Biochemist: The target is a DNA-binding protein from Actinomycetes, with this sequence: MRTCVGCRKRELAAELIKMSARPDGDDGYVVVVDTAGNLPGRGAWLHPDQDCLATAIRRRAIARALRIAGSPDTTGVAEQLELLDGPSNRTGSNEHEHTVKSR

The starting antibody Fv, numbered sequentially along each chain, is: VH: EVQLVESGAEVKKPGSSVKVSCKASGYTFTYYPIHWVRQAPGQGLEWMGGIATVYNIAYYAQKFQGRVTITADESTSTAYMELSSLRSEDTAVYYCARYPPTAPGAFGVWGQGTTVTVSS VL: QSALTQPASVSGSLGQSVTISCTGTSSDIGGYDSVSWYQQHPGKAPNLMIYEDKRLSGVSNRFSGSKSGNTASLTISGLQAEDEADYYCSSLTDSKERVFGGGTKLTVL

Folding the sequences together gives this model.
């Protein structure tokens, strides 16, 4: 069971995505989707939807959960989720598709 | 520095296909999506689609649905755009692009462009 | 046809100001919050100048973006010769498609 940092509901880990912080330049961080769950440091867990992401960003909950300073770059996660939430004209490899809601 | 480097220019016959590559460097490939934008000679910019690199799932502009396939290979940090059933109207420069760190929804990093010429 | 309407060309003299408009529907503008502007010199890739009302790093404060209703505007003050280029607006629609305006050729007289 993990808590979504957006809506604060407890869910099975399979229903959430894991986000991790990675260094970006000298003192900055980028927030990334951690599909394998093996990146070092604290994780943050999120429903894979734009409402929970927007709430988490607005509340600065991602940086807090990851225990990192400043305003990390969340644009990569936002864009990945945006593409997943689009119309049904998608195509893709099954290699990664089954990890969207789990990990 | 973040770079996107595309494959070389192509000359194709009508009815054939073209596959353009976009190799990313200076960042971890799965952290950001890659998008494709084309520009016909003397014309404007036209978004074709993009790929969620961490999931390897592509999304297409409705105009190109059925003719375009966007894929990615994490092991080589390379995205691909394949356009089939080529027509003379597909003669264009094809760009790959990604967002900068501070501007979601806007393309701040661009490849150099790949010229594709379709002629009989 | 382009989903966002821009004038085909605008012109101005050195040192003057010009404004380039970009007009669409509310669905084309994506709620008015995500309009961006690109500058493109001949033979080069587009260069992102403005995202919403913010200039990207290294972009002169002579460039500013604004919007009112379904119209976004790029204003270039103190025109210089290097400002002569094509300019494109872009937005994300409600259907998650990226759209560009048809482009505006700026001529500096």
């Amino acid at each position: 069971m993990r808590t979504c940092v957006g809506c604060r509901k407890r869910e099975l880990a399979a229903e959430l995505i894991k986000m991790s912080a990675r260094p970006d330049g000298d003192d900055g961080y980028v927030v990334v989707v951690d599909t394998a769950g093996n990146l070092p440091g604290r994780g943050a867990w999120l429903h894979p939807d734009q409402d929970c992401l927007a709430t988490a960003i607005r509340r600065r909950a991602i940086a807090r959960a990851l225990r990192i300073a400043g305003s990390p770059d969340t644009t990569g996660v936002a864009e990945q989720l945006e593409l997943l939430d689009g119309p049904s004209n998608r195509t893709g490899s099954n290699e990664h598709e089954h990890t969207v809601k789990s990990r | 520095e973040v770079q996107l480097v595309e494959s070389g220019a192509e000359v194709k016959k009508p009815g054939s296909s073209v596959k353009v590559s976009c190799k990313a460097s200076g960042y971890t490939f799965t952290y950001y999506p890659i998008h494709w934008v084309r520009q016909a000679p003397g014309q404007g910019l036209e978004w074709m689609g993009g790929i969620a690199t961490v999931y390897n799932i592509a999304y297409y502009a409705q105009k190109f649905q059925g003719r375009v396939t966007i894929t990615a290979d994490e092991s080589t940090s390379t995205a691909y755009m394949e356009l089939s059933s080529l027509r003379s109207e597909d003669t264009a420069v094809y760009y790959c692009a990604r967002y900068p760190p501070t501007a979601p929804g806007a393309f701040g990093v661009w490849g150099q462009g790949t010229t594709v010429t379709v002629s009989s | 046809q382009s989903a966002l309407t821009q004038p085909a060309s605008v012109s101005g003299s050195l040192g003057q100001s010009v404004t380039i408009s970009c007009t669409g529907t509310s669905s084309d503008i994506g709620g008015y919050d995500s309009v961006s502007w690109y500058q493109q010199h001949p033979g080069k890739a587009p260069n992102l100048m403005i995202y919403e009302d913010k200039r990207l790093s290294g972009v002169s404060n002579r460039f500013s973006g604004s919007k009112s209703g379904n119209t976004a505007s790029l204003t270039i003050s103190g025109l210089q010769a290097e400002d002569e280029a094509d300019y494109y607006c872009s937005s994300l629609t409600d259907s998650k498609e990226r759209v560009f305006g048809g482009g505006t050729k700026l001529t500096v007289l």

Structural biologist: All structures and outcomes here are computed predictions rather than measurements, and real binding may differ.

Biochemist: What does VH Tyr55 to Phe do?

Structural biologist: It gives a predicted gain and becomes the template, the design that further substitutions build on. In CDR-H2, tyrosine lies against target Val33, Thr35 and Leu84. Phenylalanine keeps target Val33 and Leu84 but trades Thr35 for Ile17 and Gln80. Without its hydroxyl, the ring probably settles better into this largely nonpolar patch.

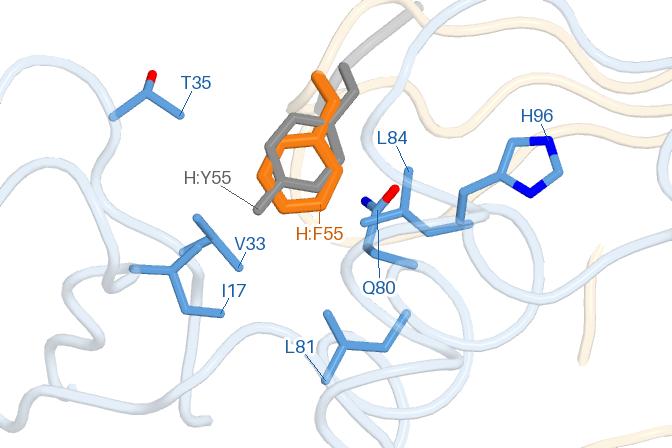
VH Tyr55 to Phe, with the old side chain gray, the new one orange and target residues, including Ile17, Val33 and Leu84, blue. Throughout, dashed lines are the polar contacts of just the one model drawn; the discussion ignores those that don't recur across predictions.

Biochemist: What about VH Tyr32 to His, VH Phe55 to Leu and VL Glu97 to Pro together?

Structural biologist: That is a large predicted loss. In the template, VH Tyr32 touches target Gly76, VH Phe55 occupies the nonpolar patch, and VL Glu97 has no consistent partner on the target. The variant cannot be placed reliably, so its contacts offer no explanation.

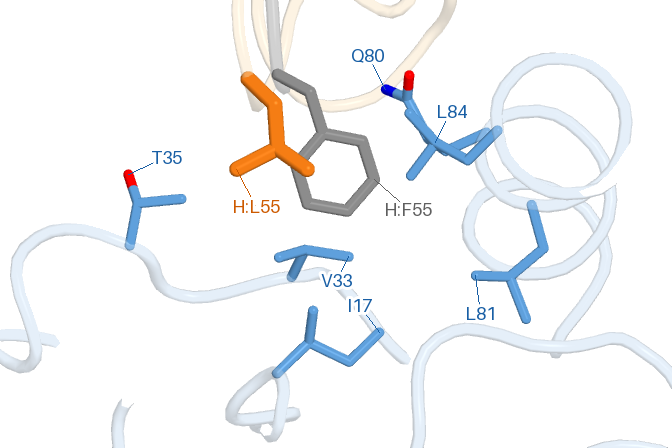
VH Phe55 to Leu, shown with target Ile17, Val33 and Leu84.

Biochemist: And VH Ile57 to Thr with VH Tyr99 to Thr?

Structural biologist: The pair outperforms the template in silico, and both are kept. VH Thr57 retains isoleucine's contact with target Leu84 and adds Asn89. In CDR-H3, VH Thr99 gives up tyrosine's hydrogen bond to target Glu82, stays against Glu79 and reaches Thr75.

The antibody also shifts. Backbone hydrogen bonds form from VH Thr102 to target Asp73 and Thr75, and from VH Gly105 to target Glu79, while one from VH Pro101 to target Thr75 disappears. Removing the bulky ring may let the loop sit closer, but neither substitution is tested alone.

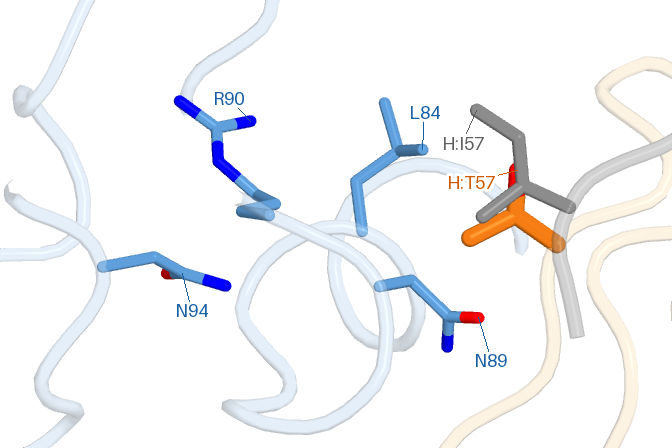
VH Ile57 to Thr, shown with target Leu84 and Asn89.

Biochemist: Suppose VH Thr53 goes to Val, Val54 to Phe and Thr57 back to Ile?

Structural biologist: The design underperforms badly in silico. In the template, VH Thr53 and Val54 both hydrogen-bond to target Gln80, and VH Thr57 touches target Leu84 and Asn89. Removing two hydroxyls and adding bulk could disturb CDR-H2, but the modelled complex is too uncertain to show how.

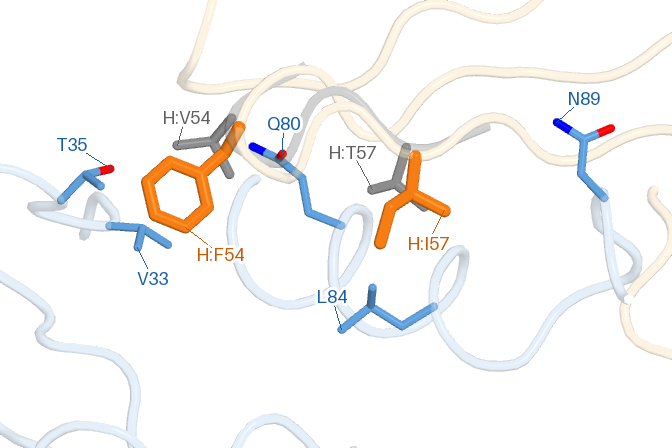
VH Val54 to Phe and Thr57 to Ile, shown with target Val33, Gln80 and Leu84.

Biochemist: How do VH Thr57 to His, Thr102 to Ser and Pro104 to Arg fare?

Structural biologist: They bring a predicted gain, and all three enter the template. VH His57 keeps target Leu84 and exchanges Asn89 for Ser88, with which it forms a hydrogen bond. VH Ser102 preserves both backbone bonds. Where proline touches target Thr75, the longer VH Arg104 lies against target Ala78 and hydrogen-bonds to Gln50. VL Lys96 also picks up target Glu82. The new polar contacts plausibly help, though the credit cannot be divided.

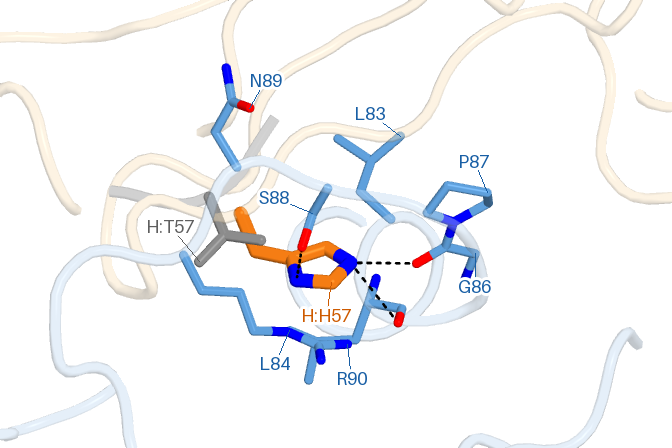
VH Thr57 to His, shown with target Leu84, Ser88 and Asn89.

Biochemist: What comes of VH Arg104 to Tyr with VL Lys96 to Leu?

Structural biologist: A predicted loss. VH Tyr104 contacts target Ala78 and Glu79 and hydrogen-bonds to Glu82, but the bond to Gln50 is gone. In CDR-L3, VL Leu96 keeps target Glu82 while losing lysine's hydrogen bond to the backbone of target Arg103. Removing two positive charges near an acidic helix may also hurt.

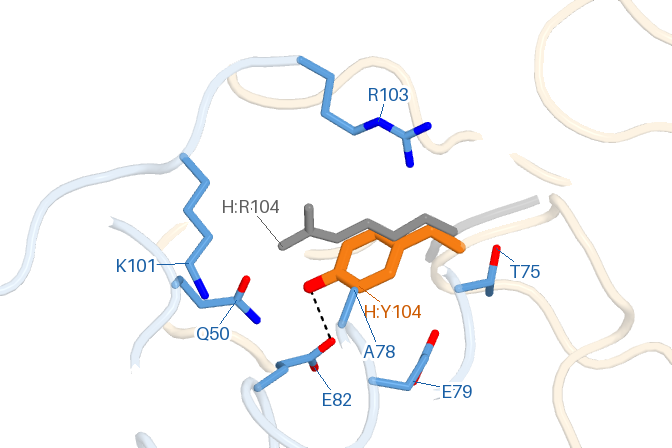
VH Arg104 to Tyr, shown with target Gln50, Ala78, Glu79 and Glu82.

Biochemist: And VH Phe55 to His alone?

Structural biologist: It underperforms in silico. Phenylalanine in this template touches target Ile17, Val33, Gln80, Leu81 and Leu84, whereas histidine retains only Leu84. Neighbouring VH Val54 also loses its backbone bond to target Gln80. A smaller, more polar ring seems a poor match for this patch.

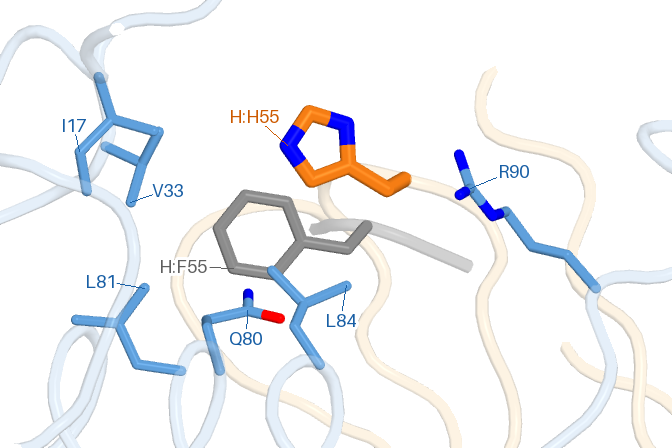
VH Phe55 to His, shown with target Ile17, Val33, Leu81 and Leu84.

Biochemist: What happens with VH Phe55 to Leu, VH Ala103 to Asn and VL Lys96 to Glu?

Structural biologist: The predicted loss is large. VH Leu55 reaches only target Leu84, and VH Val54 again loses its backbone bond. VH residue 103 merely grazes target Thr75 either way. VL Glu96 loses target Arg103 and brings a negative charge near target Asp85. Poorer packing and repulsion probably both contribute.

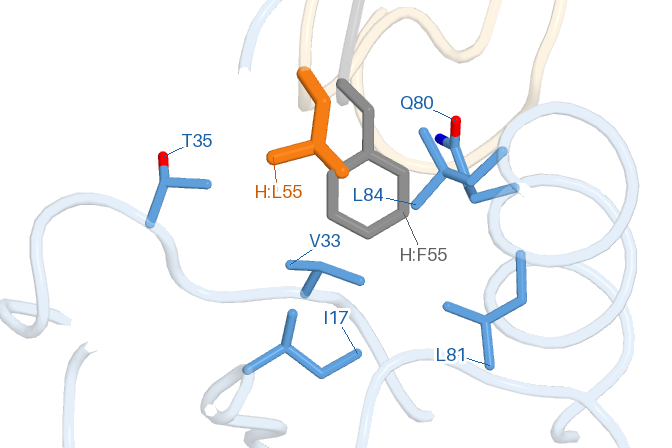
VH Phe55 to Leu, shown with target Val33, Gln80 and Leu84.

Biochemist: How about VH Val54 to Phe, Ser102 to Asn and Arg104 to Leu?

Structural biologist: This combination underperforms in silico. VH Phe54 keeps its backbone bond and reaches target Asp34, but VH Phe55 loses target Val33, perhaps crowded by the new ring. VH Asn102 maintains the backbone bonds to target Asp73 and Thr75. VH Leu104 rests on target Ala78 and Glu79 but cannot replace arginine's hydrogen bond.

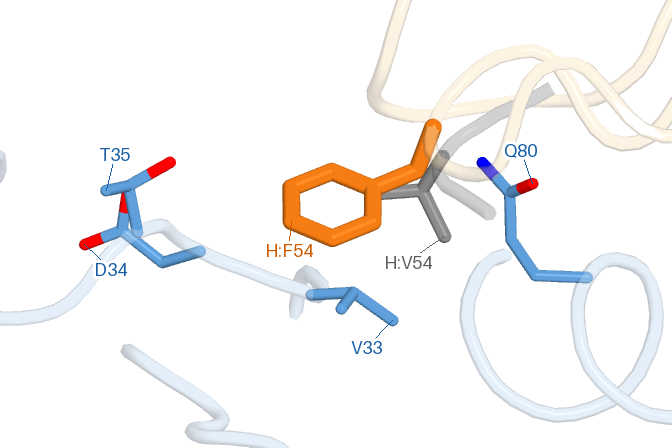
VH Val54 to Phe, shown with target Val33, Asp34 and Gln80.

Biochemist: What does VL Arg98 to Tyr do?

Structural biologist: The prediction is essentially unchanged, so the template stays. Arginine forms salt bridges with target Glu79 and Glu82, while tyrosine hydrogen-bonds to Glu79 alone. A neutral hydrogen-bond donor appears sufficient here.

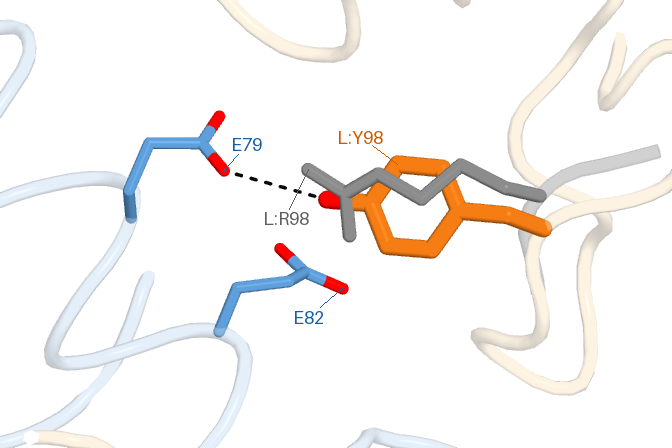
VL Arg98 to Tyr, shown with target Glu79 and Glu82.

Biochemist: And VH Thr53 to Ile, Tyr59 to Phe and Gly105 to Arg?

Structural biologist: They tie with the template in silico and are not kept. VH Ile53 retains the backbone bond to target Gln80 but loses the side-chain one. VH Phe59 stays on target Leu83 and Gly86 while leaving Asp85. VH Arg105 keeps glycine's backbone bond and adds a salt bridge to target Glu82, and VH Arg104 gains one to target Glu79. These changes may offset one another.

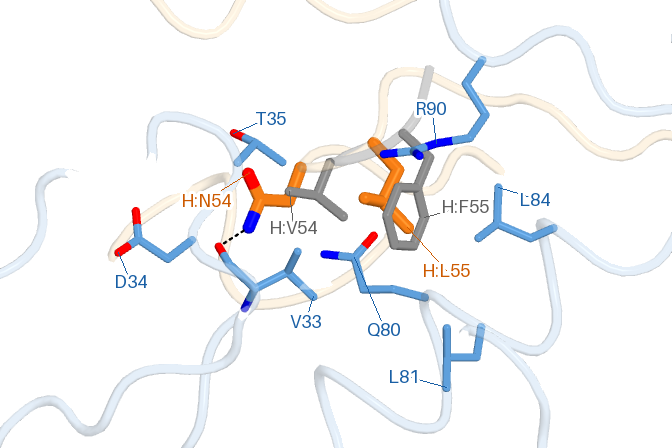
VH Tyr59 to Phe, shown with target Leu83, Asp85 and Gly86.

Biochemist: What about VH Val54 to Asn with VH Phe55 to Leu, which comes just before that design in the series, on the same template?

Structural biologist: It shows a large predicted loss. VH Asn54 hydrogen-bonds to the backbone of target Val33 but surrenders valine's contacts with target Gln80. VH Leu55 touches target Gln80 and Leu84, leaving Ile17, Val33 and Leu81. Farther away, VL Leu92 and Lys96 lose target Glu82, suggesting that the disturbance spreads across the interface.

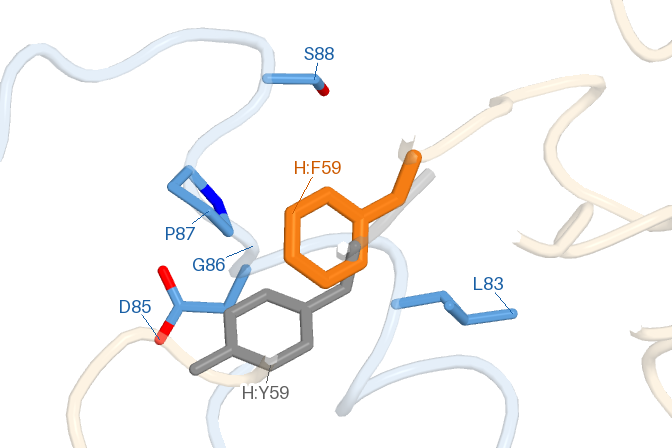
VH Tyr59 to Phe, shown with target Leu83, Asp85 and Gly86.

Biochemist: How does VH Arg104 to Lys with VL Leu92 to Glu compare?

Structural biologist: It is about level in silico, leaving the template in place. VH Lys104 keeps target Ala78 and swaps the bond to Gln50 for a salt bridge with Glu82. VL Glu92 replaces leucine's packing against that same glutamate with a nearby negative charge. Attraction and repulsion may roughly cancel.

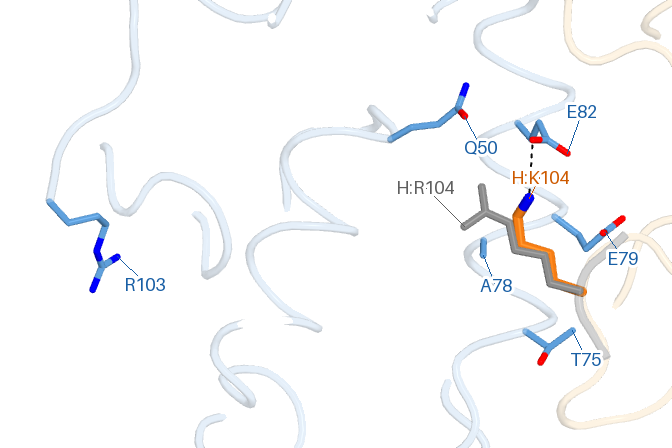
VH Arg104 to Lys, shown with target Gln50, Ala78 and Glu82.

Biochemist: And VL Leu92 to Arg?

Structural biologist: There is no clear predicted gain or loss, and leucine stays. Arginine keeps the contact with target Glu82 and adds a salt bridge to it. The cost of pulling water away from both charges may consume the benefit.

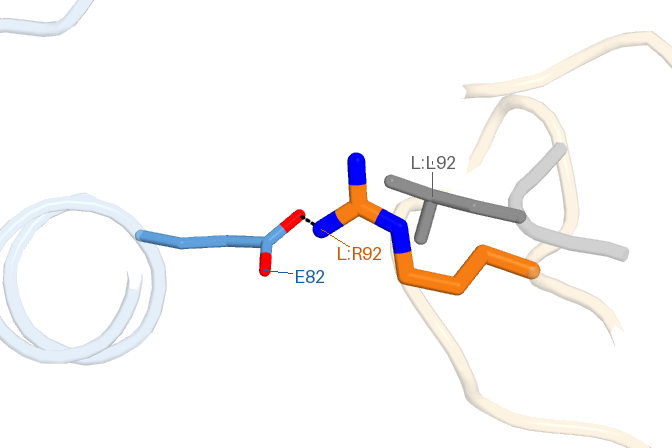
VL Leu92 to Arg, shown with target Glu82.

Biochemist: What follows from VH Phe55 to Asn?

Structural biologist: A predicted loss. Asparagine leaves the nonpolar patch and touches target Lys101 instead. The antibody shifts, and VH Val54 loses its backbone bond to target Gln80. As with histidine, a polar side chain seems unable to anchor the loop there.

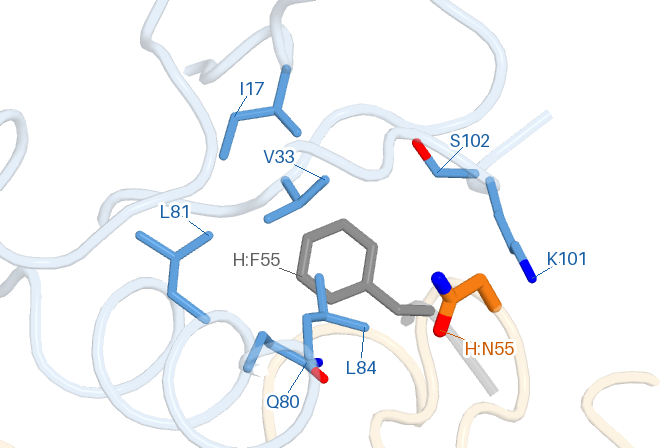
VH Phe55 to Asn, shown with target Val33, Leu84 and Lys101.

Biochemist: What about VH His57 to Ala with VH Ala58 to Thr?

Structural biologist: The pair is neutral in silico and is not adopted. VH Ala57 still touches target Leu84 but loses histidine's bond to target Ser88. VH Thr58 makes a backbone hydrogen bond to that serine, which alanine only brushes. One link may stand in for the other.

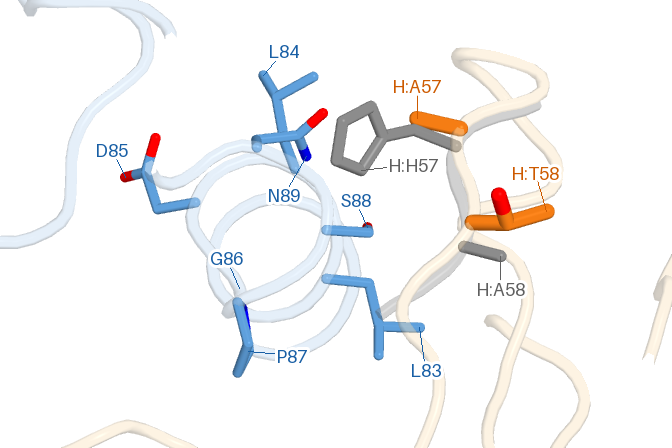
VH His57 to Ala and Ala58 to Thr, shown with target Leu84 and Ser88.

Biochemist: And VH Pro33 to Ile?

Structural biologist: It underperforms sharply in silico. Both residues contact target Glu79, Gln80 and Leu83 from CDR-H1, although VH His35 loses target Leu83. That alone hardly explains the size of the effect. Proline's compact, rigid ring may hold the loop in a shape that fits the helix.

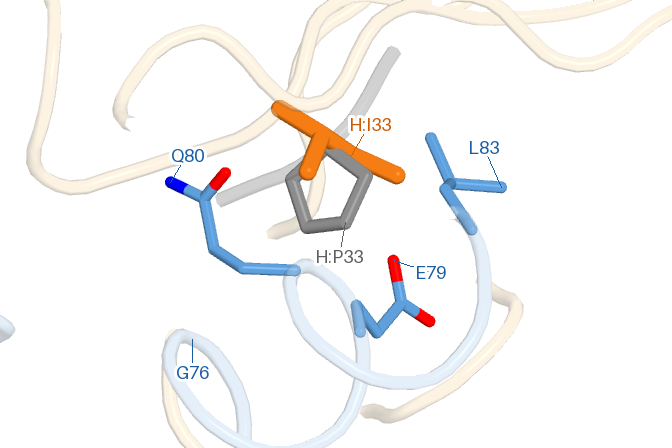
VH Pro33 to Ile, shown with target Glu79, Gln80 and Leu83.

Biochemist: How does VL Lys96 to Asn fare?

Structural biologist: It roughly matches the template in silico, so lysine remains. Asparagine loses target Arg103 but hydrogen-bonds to the backbone of target Glu82, which VH Arg104 now also touches. The positive charge seems dispensable when another polar contact replaces it.

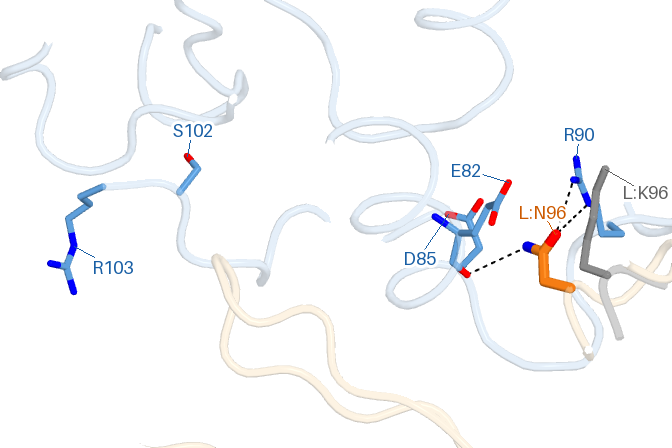
VL Lys96 to Asn, shown with target Glu82 and Arg103.

Biochemist: Which design is best overall?

Structural biologist: The template carrying VH Tyr55 to Phe, Ile57 to His, Tyr99 to Thr, Thr102 to Ser and Pro104 to Arg, with VL unchanged. It far outperforms the start in silico, and its interface is predicted with confidence.

Its sequence is: VH: EVQLVESGAEVKKPGSSVKVSCKASGYTFTYYPIHWVRQAPGQGLEWMGGIATVFNHAYYAQKFQGRVTITADESTSTAYMELSSLRSEDTAVYYCARTPPSARGAFGVWGQGTTVTVSS VL: QSALTQPASVSGSLGQSVTISCTGTSSDIGGYDSVSWYQQHPGKAPNLMIYEDKRLSGVSNRFSGSKSGNTASLTISGLQAEDEADYYCSSLTDSKERVFGGGTKLTVL

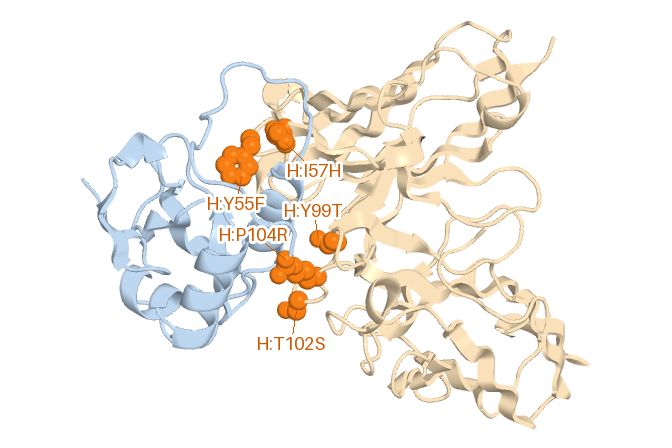
The whole final complex, with the target pale blue, the antibody pale orange and side chains that differ from the start as orange spheres.

Biochemist: So what does this target want from a binder?

Structural biologist: The predictions favor a close fit around the target helix that carries Glu79, Gln80 and Leu83. They prefer a nonpolar aromatic ring at VH 55, covering target Ile17, Val33, Leu81 and Leu84, and proline at VH 33. Single substitutions support both choices. Evidence from combinations points to valine at VH 54, a hydrogen bond from VH 57 or 58 to target Ser88, and a small VH 99, with the CDR-H3 backbone bonded to target Asp73, Thr75 and Glu79. It also suggests a long, positive side chain at VH 104.

The predictions argue against polar or smaller residues at VH 55 and isoleucine at VH 33, and less certainly against bulk at VH 54 or a negative charge at VL 96. VL 92 and 98 are more tolerant, and extra salt bridges to target Glu82 bring no clear predicted gain.